Designing a nanobody against a Saccharibacillus MmcQ/YjbR family protein

The target is an MmcQ/YjbR family DNA-binding protein from Saccharibacillus, possibly one domain of it: MTDEWIRETCLELPGTEAFLKEEWGSLLYRIGGKYFAMRGTDNEGRQILTLKCDPRLAEEYRERYAQIVPGYYSNKSHWNSVLLEQGGLEPEFLRGMIRHSYELVRGGLTKKLRDELPPLPETS

The starting nanobody, numbered sequentially along the chain: QVQLQESGGGLVQPGGSLRLSCAASGDISENLGMGWYRQSPGKQRELVATITFFGGANHVYSVKGRFTISRENAKNAWYLQMNSLKPEDTGVYYCHAEDFDGDQSWGQGTQVTVSS

A model of the two together, with the target as the first chain:
């Protein structure tokens, strides 16, 4: 997966804004002012995409996929990092992870903010 | 958001060292970014260094090689090790945090004075 593919996949989700955080060297994707995907590097220089994930599912993914590691400081395994350089992760699987993160963050917005967003498309 | 409190400031001679600490009242694993800013007399508050929850650290050019940001999750704290201090480093140093909601928190500031 390329950075262009990641950007396009994130921006397909309703109400998504891409935000360059130069202070951190990171490209962040957010809805309602809250981040759901973070593209950057870790403390070892690895290229990562960090996504929110249901805690149980997050642990299952880490056990099943070598490319999926704990997000640093992710309290309680709620955020996983995808190691982008290893390959072998199906694009549609990563799209599903991105949508899952988006849905978790969208669901945590206030009702007022959610009502201002376009509806989620039925196609995942 | 969490309450932040700086410590470790003071008066030091040029070439000296100080270590600033920022203690957080909450769990810093919920912070997306943590940082240090400073405000010199007559100037606006400026970025000094940041560290993300991924562990990536960034330092502005004027402090690279002299200052190091670090964090300690077990103590809910992050630090700024300041070496080879210069008079132009004088100012009030503020710790700063941003959580995953985009909410920001600031400390009250600690004075650093570099003077002979």
């Amino acid at each position: 997966m390329t950075d262009e593919w990641i950007r396009e996949t994130c921006l397909e989700l309703p109400g998504t804004e891409a935000f360059l955080k130069e202070e951190w060297g990171s490209l962040l994707y957010r809805i309602g002012g809250k981040y759901f995907a973070m593209r950057g590097t870790d403390n070892e220089g690895r290229q990562i995409l960090t996504l929110k994930c249901d805690p149980r599912l997050a642990e299952e993914y880490r056990e099943r996929y070598a490319q999926i590691v704990p997000g640093y400081y992710s309290n309680k395994s709620h955020w996983n990092s995808v190691l982008l350089e290893q390959g072998g992760l199906e694009p549609e699987f990563l799209r599903g992870m991105i949508r899952h993160s988006y849905e978790l963050v969208r669901g945590g917005l206030t009702k007022k903010l959610r009502d201002e967003l376009p509806p989620l498309p039925e196609t995942s | 958001q969490v309450q932040l409190q700086e410590s470790g400031g003071g008066l030091v001679q040029p070439g000296g060292s100080l270590r600033l600490s920022c203690a957080a009242s909450g769990d810093i694993s919920e912070n997306l970014g943590m940082g240090w800013y400073r405000q010199s007399p007559g100037k606006q508050r400026e970025l000094v260094a940041t560290i993300t929850f991924f562990g990536g650290a960034n330092h502005v050019y004027s402090v690279k090689g002299r200052f190091t940001i670090s964090r300690e999750n077990a103590k809910n704290a992050w630090y700024l090790q300041m070496n080879s201090l210069k008079p132009e480093d004088t100012g009030v140093y503020y710790c700063h945090a941003e959580d995953f909601d985009g909410d920001q928190s600031w400390g009250q500031g600690t004075q650093v004075t570099v003077s002979s």

Every structure and binding effect described here is predicted by computer, not measured.

The first step puts phenylalanine in place of the binder's Asn31, serine in place of Phe53 and lysine in place of Asp103. Only Phe53 has steady contacts, with target Gly71 and Tyr72. The modelled interaction gets stronger, and the variant becomes the incumbent, the design that further steps build on. Ser53 still meets Tyr72, binder Ser29 gains a backbone hydrogen bond to it, and Phe31 and Lys103 make no steady contact. A smaller residue at 53 may let the loops settle around Tyr72, though no replacement is tested alone.

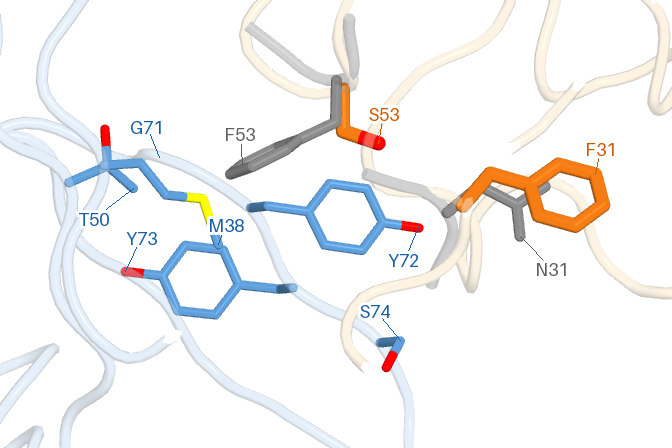
Serine for Phe53 and phenylalanine for Asn31 near target Gly71 and Tyr72, with old side chains gray, new ones orange and target residues blue. Only one of the repeated predictions is pictured each time, with dashes for its possible hydrogen bonds; only those that persist from model to model count as bonds in the text.

Next come tryptophan in place of Leu32, which rests against target Trp24, Tyr35 and Met38, and methionine in place of Asn58, which hydrogen-bonds to the Trp24 backbone. The predicted effect is strongly negative, and the incumbent stays. The model cannot place the variant reliably. Tryptophan may overfill the hydrophobic patch, and methionine cannot reproduce the asparagine's hydrogen bond.

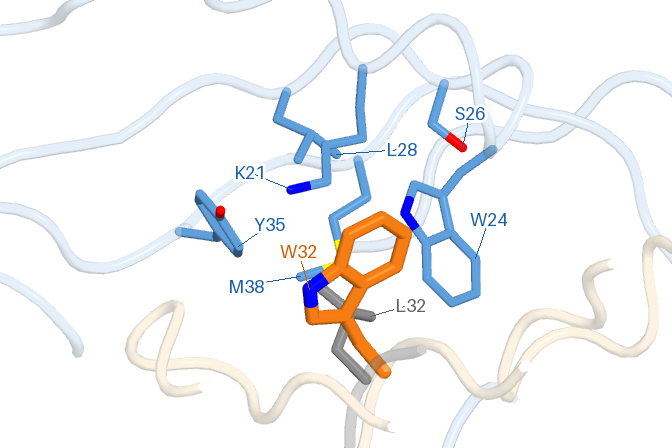
Tryptophan for Leu32, with target Trp24, Tyr35 and Met38.

Alanine goes in place of Ser29, lysine in place of Glu98 and isoleucine in place of Phe100. On the target, Ser29 contacts Tyr72 and Phe100 contacts Tyr72 and Trp79, while Glu98 pairs with Lys21, lies against Trp24 and hydrogen-bonds to Tyr35. By the model, this variant is far less likely to bind, and it is dropped. No dependable pose emerges. Putting a positive charge opposite Lys21 is one plausible cause.

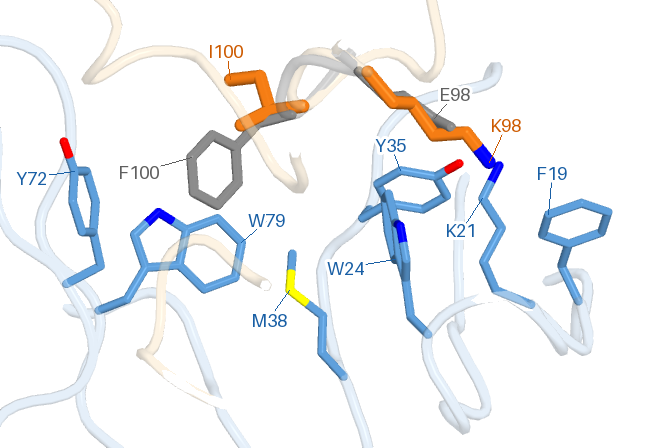
Isoleucine for Phe100 and lysine for Glu98, laid onto the earlier pose beside target Lys21, Tyr35 and Trp79.

The following step has tryptophan in place of Thr52, valine in place of Ser53 and tyrosine in place of Phe100. Thr52 touches target Trp24, Ser53 touches Tyr72, and Phe100 spans Tyr72 and Trp79. The variant is predicted to bind more weakly and is set aside. Trp52 additionally reaches target Ser26 and Met38, Tyr100 adds Met38, and Val53 keeps Tyr72, so the contacts do not explain the loss.

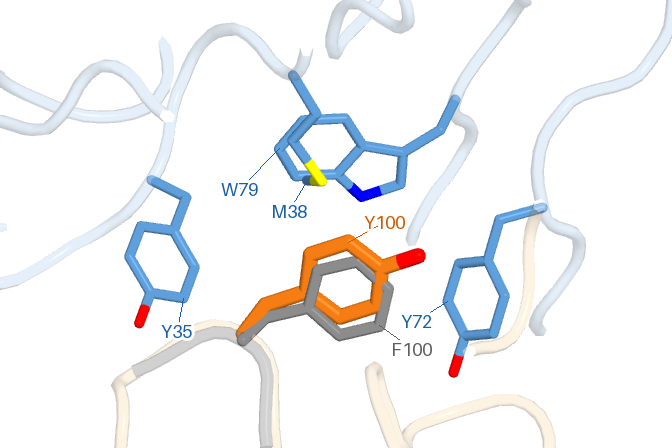
Tyrosine for Phe100, with target Met38, Tyr72 and Trp79.

In CDR3, tryptophan is tried in place of Asp101, which forms a salt bridge with target Lys34, and lysine in place of Gly102, which grazes target Gly33 and Tyr35. The modelled interaction gets much weaker, so neither is kept. The new pose is uncertain. Removing an acid and adding a base near Lys34 may turn attraction into repulsion, and the added bulk could distort the loop.

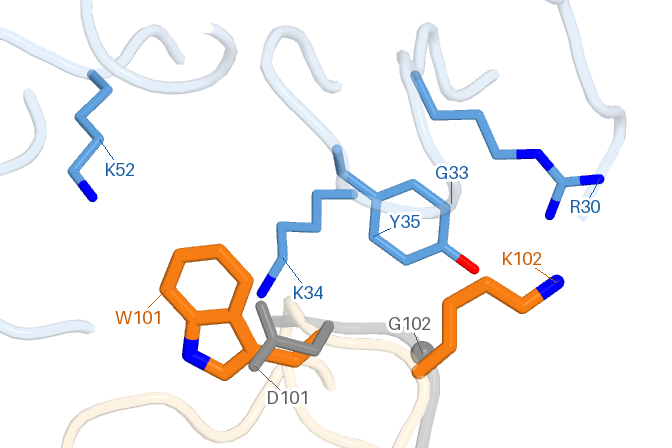
Tryptophan for Asp101 and lysine for Gly102, near target Gly33, Lys34 and Tyr35.

Another step places tryptophan at Glu30, which brushes target Tyr72, Ser74 and Lys76, and tyrosine at Gln104, which brushes target Lys21. The predicted effect is negative, and the incumbent holds. Tyr104 hydrogen-bonds to Lys21, but Trp30 finds no steady partner. A large ring with nothing to lie against may cost more than the new bond returns.

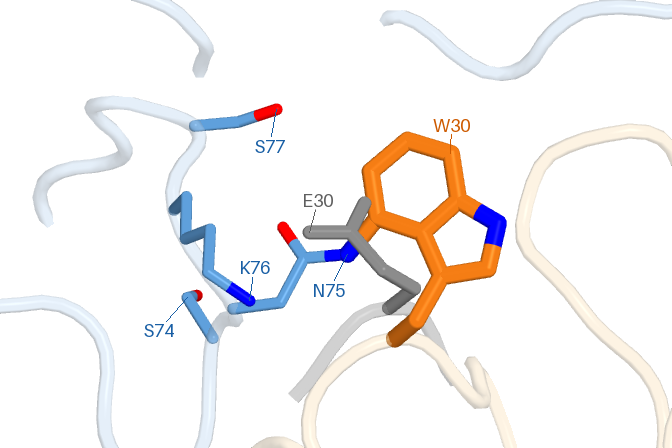
Tryptophan for Glu30, with target Ser74 through Ser77.

Glutamate in place of Asp99 lengthens a side chain that only skims target Tyr35. Predicted binding is essentially unchanged, and Asp99 stays. Glu99 is just as peripheral, which probably explains the tolerance. Elsewhere, binder Ser29 gains contact with target Ser74, while Asp101 loses its salt bridge to target Lys34.

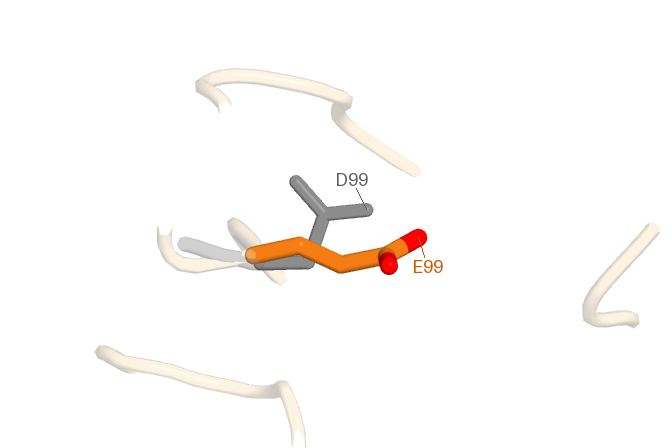
Glutamate for Asp99, with no target residue near enough to draw.

The binder then takes arginine in place of its Gly33, at the edge of target Trp24, and alanine in place of Gly55, at the edge of target Asn43. The model finds binding far less likely, and both glycines remain. It gives no trustworthy pose. Either site may lack room for the new side chain or need glycine's backbone freedom.

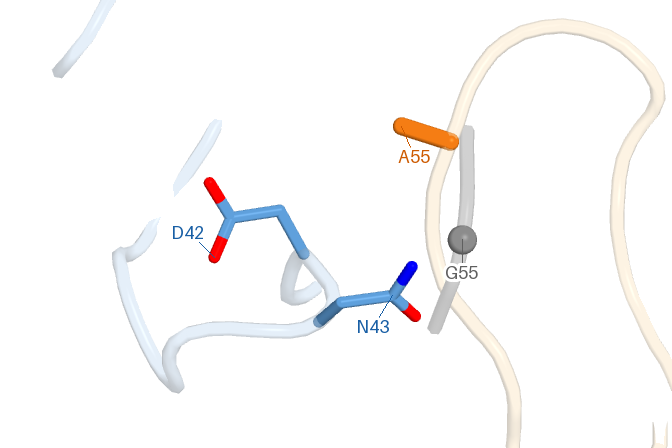
Alanine for Gly55, beside target Asp42 and Asn43.

Proline in place of Leu32 alters the residue lying against target Trp24, Tyr35 and Met38. The modelled interaction gets weaker, and the replacement is discarded. Pro32 retains only Trp24. Proline also restricts the backbone and lacks an amide hydrogen, so the cost may come from a change in the shape of CDR1.

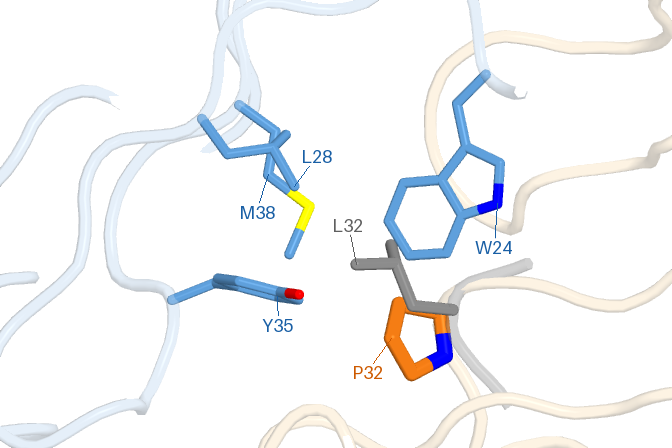
Proline for Leu32, with target Trp24, Tyr35 and Met38.

Alanine in place of Leu32 changes the same contact with target Trp24, Tyr35 and Met38. This variant is predicted to bind more tightly and becomes the incumbent. Ala32 keeps Trp24 and Tyr35 while giving up Met38. A methyl group seems sufficient here, perhaps fitting against the aromatic rings more easily than leucine and without proline's constraint.

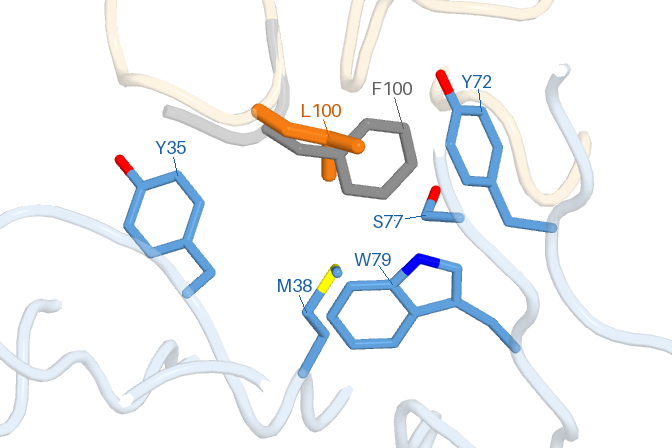
Leucine for Phe100, with target Met38, Tyr72 and Trp79.



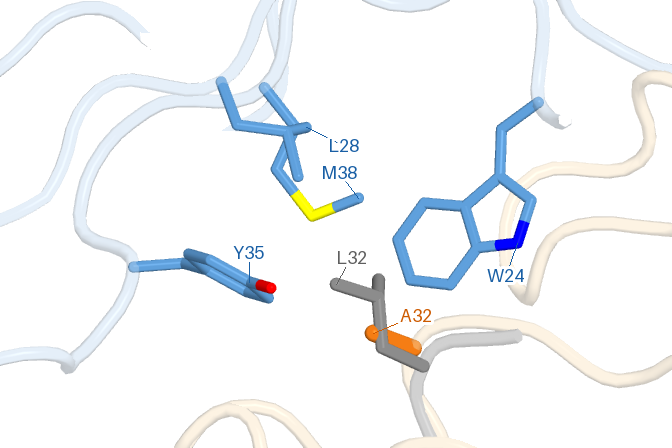
Alanine for Leu32, with target Trp24, Tyr35 and Met38.

Between those two replacements at position 32, while the incumbent still carries leucine there, comes a step with asparagine in place of Gly56, which skims target Thr41 through Asn43, and leucine in place of Phe100, which contacts target Tyr72 and Trp79. Its predicted effect is negative, and neither is carried forward. Asn56 makes only glancing contacts, while Leu100 keeps the old partners and adds target Met38. Losing the flat ring or the flexible glycine could be responsible.

With Ala32 in the incumbent, glutamine goes in place of Ser29 and tryptophan in place of Gly55. Ser29 now lightly touches target Tyr73 through Asn75, and Gly55 grazes target Thr41 through Asn43, Tyr72 and Tyr73. The variant is less likely to bind, by the model, and is dropped. Gln29 stays marginal, while Trp55 leans on target Asp42 and makes a backbone hydrogen bond with Asn43. These contacts leave the decline unexplained.

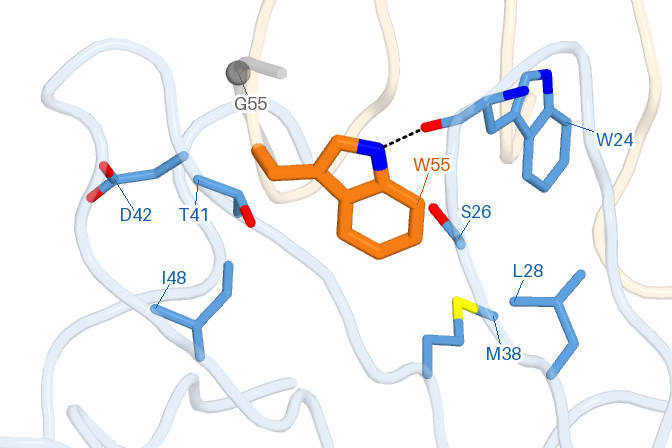
Tryptophan for Gly55, with target Met38, Thr41 and Asp42.

The next step puts aspartate in place of Glu30, which has no steady contact, and glycine in place of Phe54, which sits on target Met38, Thr50 and Gly71. The predicted effect is positive, and both replacements enter the incumbent. Asp30 just reaches target Ser77, Gly54 makes only light contacts, and framework Arg71 now lies against target Tyr72 and hydrogen-bonds to it. Removing the ring may let the nanobody seat differently, though the aspartate could also contribute.

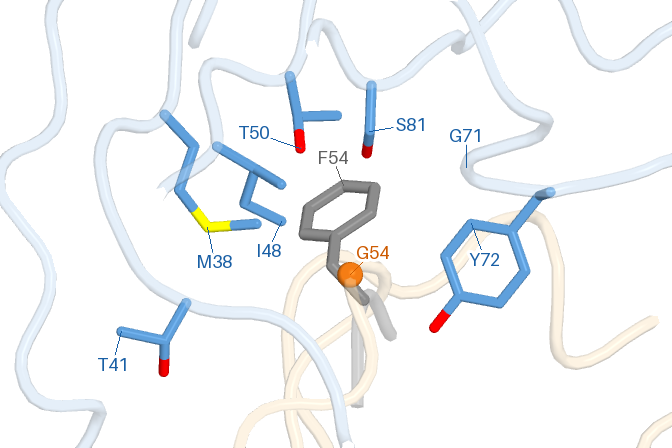
Glycine for Phe54, with target Met38, Thr50, Gly71 and Tyr72.

Histidine in place of Met34, which grazes target Tyr72, is paired with asparagine in place of Asp101, the salt-bridge partner of target Lys34. The modelled interaction gets stronger, giving a new incumbent. His34 has no steady contact, and Asn101 stays against Lys34 without the charge pair. Binder Arg71 leaves Tyr72, Ser29 regains its backbone bond there, and Asp30 meets Tyr72 and forms a salt bridge with target Lys52. The benefit may therefore be indirect, through a repositioned CDR1, and cannot be assigned to either replacement.

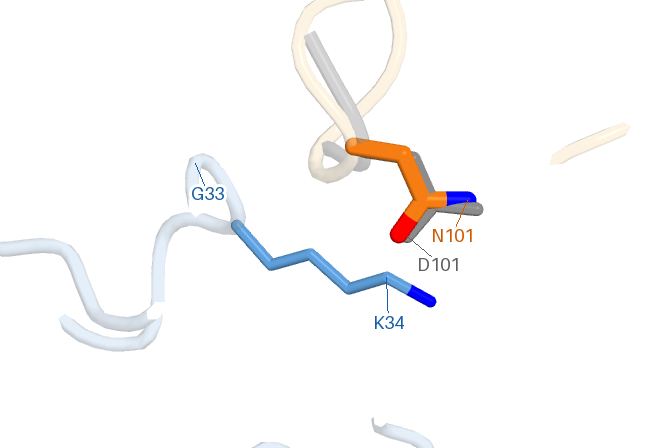
Asparagine for Asp101, beside target Gly33 and Lys34.

Glutamate then goes in place of Asp30, threonine in place of Asp99 and leucine in place of Phe100. Asp30 engages target Lys52, Tyr72, Ser77 and Trp79, Asp99 skims target Tyr35, and Phe100 covers Tyr35, Met38 and Trp79. The variant is predicted to bind far more weakly and is rejected. Glu30 only brushes Lys52 and Tyr72. Leu100 keeps a backbone bond to Tyr35 but packs against Trp79 alone. Both the acid's length and the ring's breadth may matter.

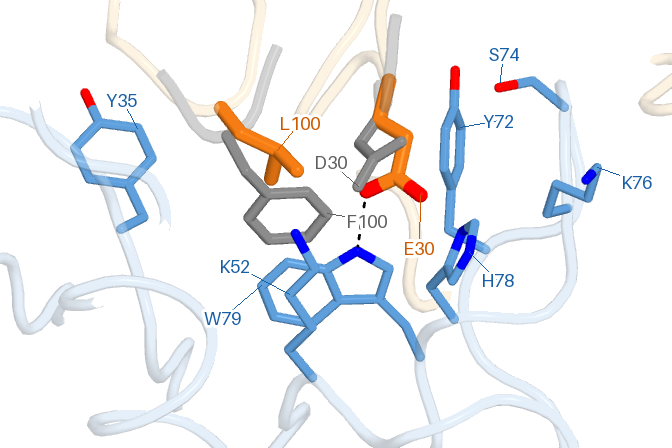
Leucine for Phe100 and glutamate for Asp30, with target Tyr35, Lys52 and Trp79.

Glutamate in place of Asp30, the partner of target Lys52, is also combined with tryptophan in place of Gly55 and proline in place of Gly56. The glycines bond backbone to backbone with target Asn43 and Thr41, respectively. The predicted effect is strongly negative, leaving the incumbent as it is. Glu30 hydrogen-bonds to target Ser74 instead, Trp55 lies on target Ser26, Met38 and Arg39, and Pro56 on Thr41 and Asp42. This packing apparently cannot make up for the lost salt bridge and backbone bonds.

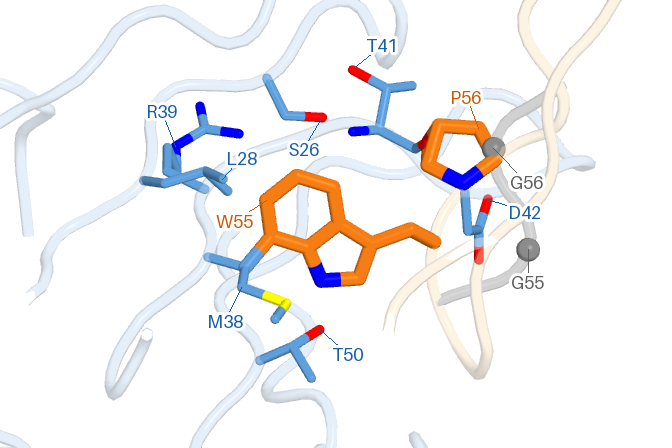
Tryptophan for Gly55 and proline for Gly56, with target Ser26, Met38, Arg39 and Thr41.

Aspartate in place of Ser29 comes with phenylalanine in place of both Ser53 and Gly54. The serines contact target Tyr72, and Gly54 sits loosely by target Met38, Ile48 and Thr50. By the model, binding is much less likely, so none is kept. Phe54 fills that surface, and Asp29 and Phe53 touch Tyr72, but binder Asp30 loses target Lys52, Tyr72 and Ser77. Bulk in CDR2 or a neighboring acid may displace it.

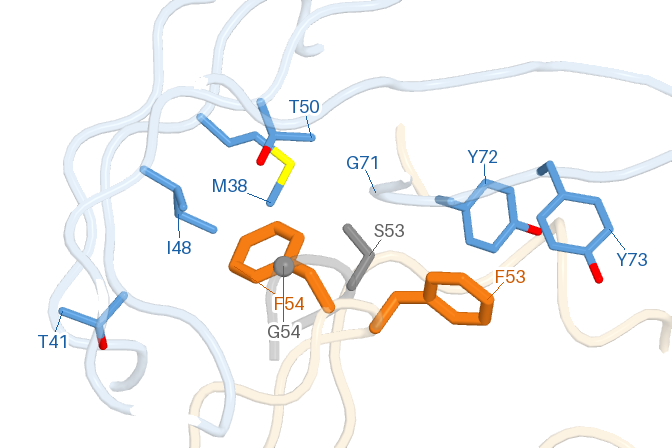
Phenylalanine for both Gly54 and Ser53, with target Met38, Ile48, Thr50 and Tyr72.

Phenylalanine in place of Asn101 changes the residue resting on target Lys34. The modelled interaction gets much weaker, and asparagine stays. The ring adds contacts with target Gly33 and Leu109, but binder Asp30 loses its hold on target Lys52 and Trp79. Accommodating a hydrophobic group here may shift the nanobody away from more valuable contacts.

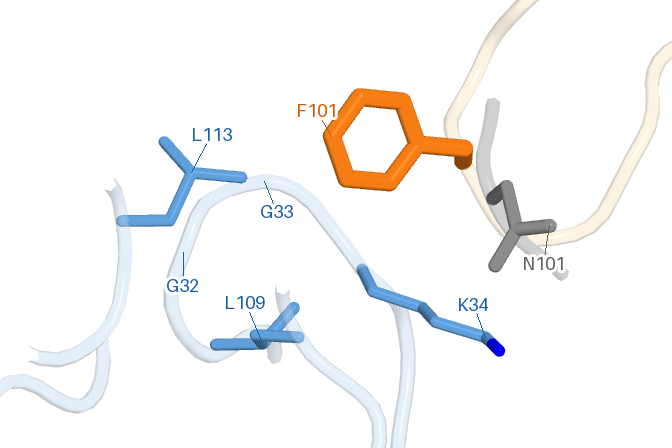
Phenylalanine for Asn101, with target Gly33, Lys34 and Leu109.

Isoleucine in place of Asn101 alters the same contact with target Lys34. This variant is predicted to bind far more weakly and is not kept. Ile101 still touches Lys34, while binder Phe31 loses target Tyr72. Together with the phenylalanine result, this suggests that the position prefers a small polar side chain.

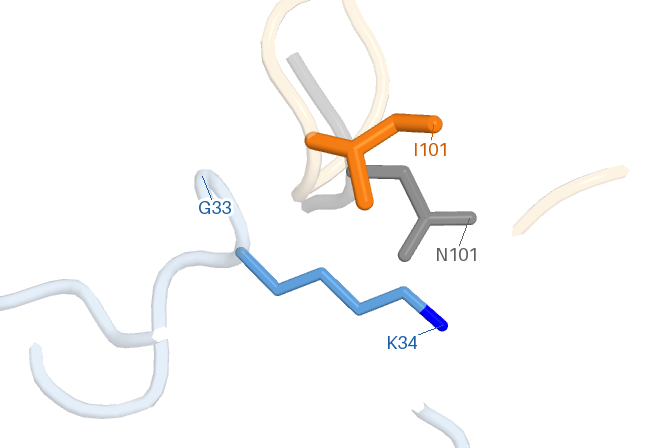
Isoleucine for Asn101, beside target Gly33 and Lys34.

The best design carries Asp30, Phe31, Ala32, His34, Ser53, Gly54, Asn101 and Lys103. It has a confidently modelled interface and is predicted to bind far more tightly than the start.

Its sequence is: QVQLQESGGGLVQPGGSLRLSCAASGDISDFAGHGWYRQSPGKQRELVATITSGGGANHVYSVKGRFTISRENAKNAWYLQMNSLKPEDTGVYYCHAEDFNGKQSWGQGTQVTVSS

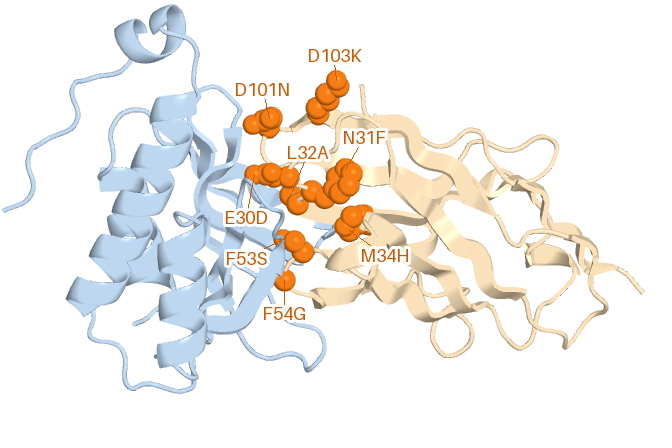
The final complex, with the target pale blue, the binder pale orange and side chains that differ from the start as orange spheres.

The predictions favor a binder that fits compact residues around the target's aromatic rings. Ala32, Thr50 and Thr52 of the binder lie against target Trp24, whose backbone bonds to binder Asn58, while binder Ser29, Phe31 and Ser53 meet target Tyr72. Acids answer the target's lysines, with a short aspartate at 30 for Lys52 and glutamate at 98 for Lys21. Phenylalanine at 100 covers target Tyr35, Met38 and Trp79, and a small polar residue at 101 suits target Lys34. Glycines at 54 to 56 appear to let CDR2 pair its backbone with target Thr41 and Asn43.

The predictions disfavor proline at 32 and large hydrophobic residues at 101. On the less direct evidence of combined replacements, they also disfavor added bulk in CDR2, a longer acid at 30, aliphatic residues at 100 and positive charge at 98 or 102. Extra packing is a poor trade in these models when it disturbs the polar contacts around binder Asp30.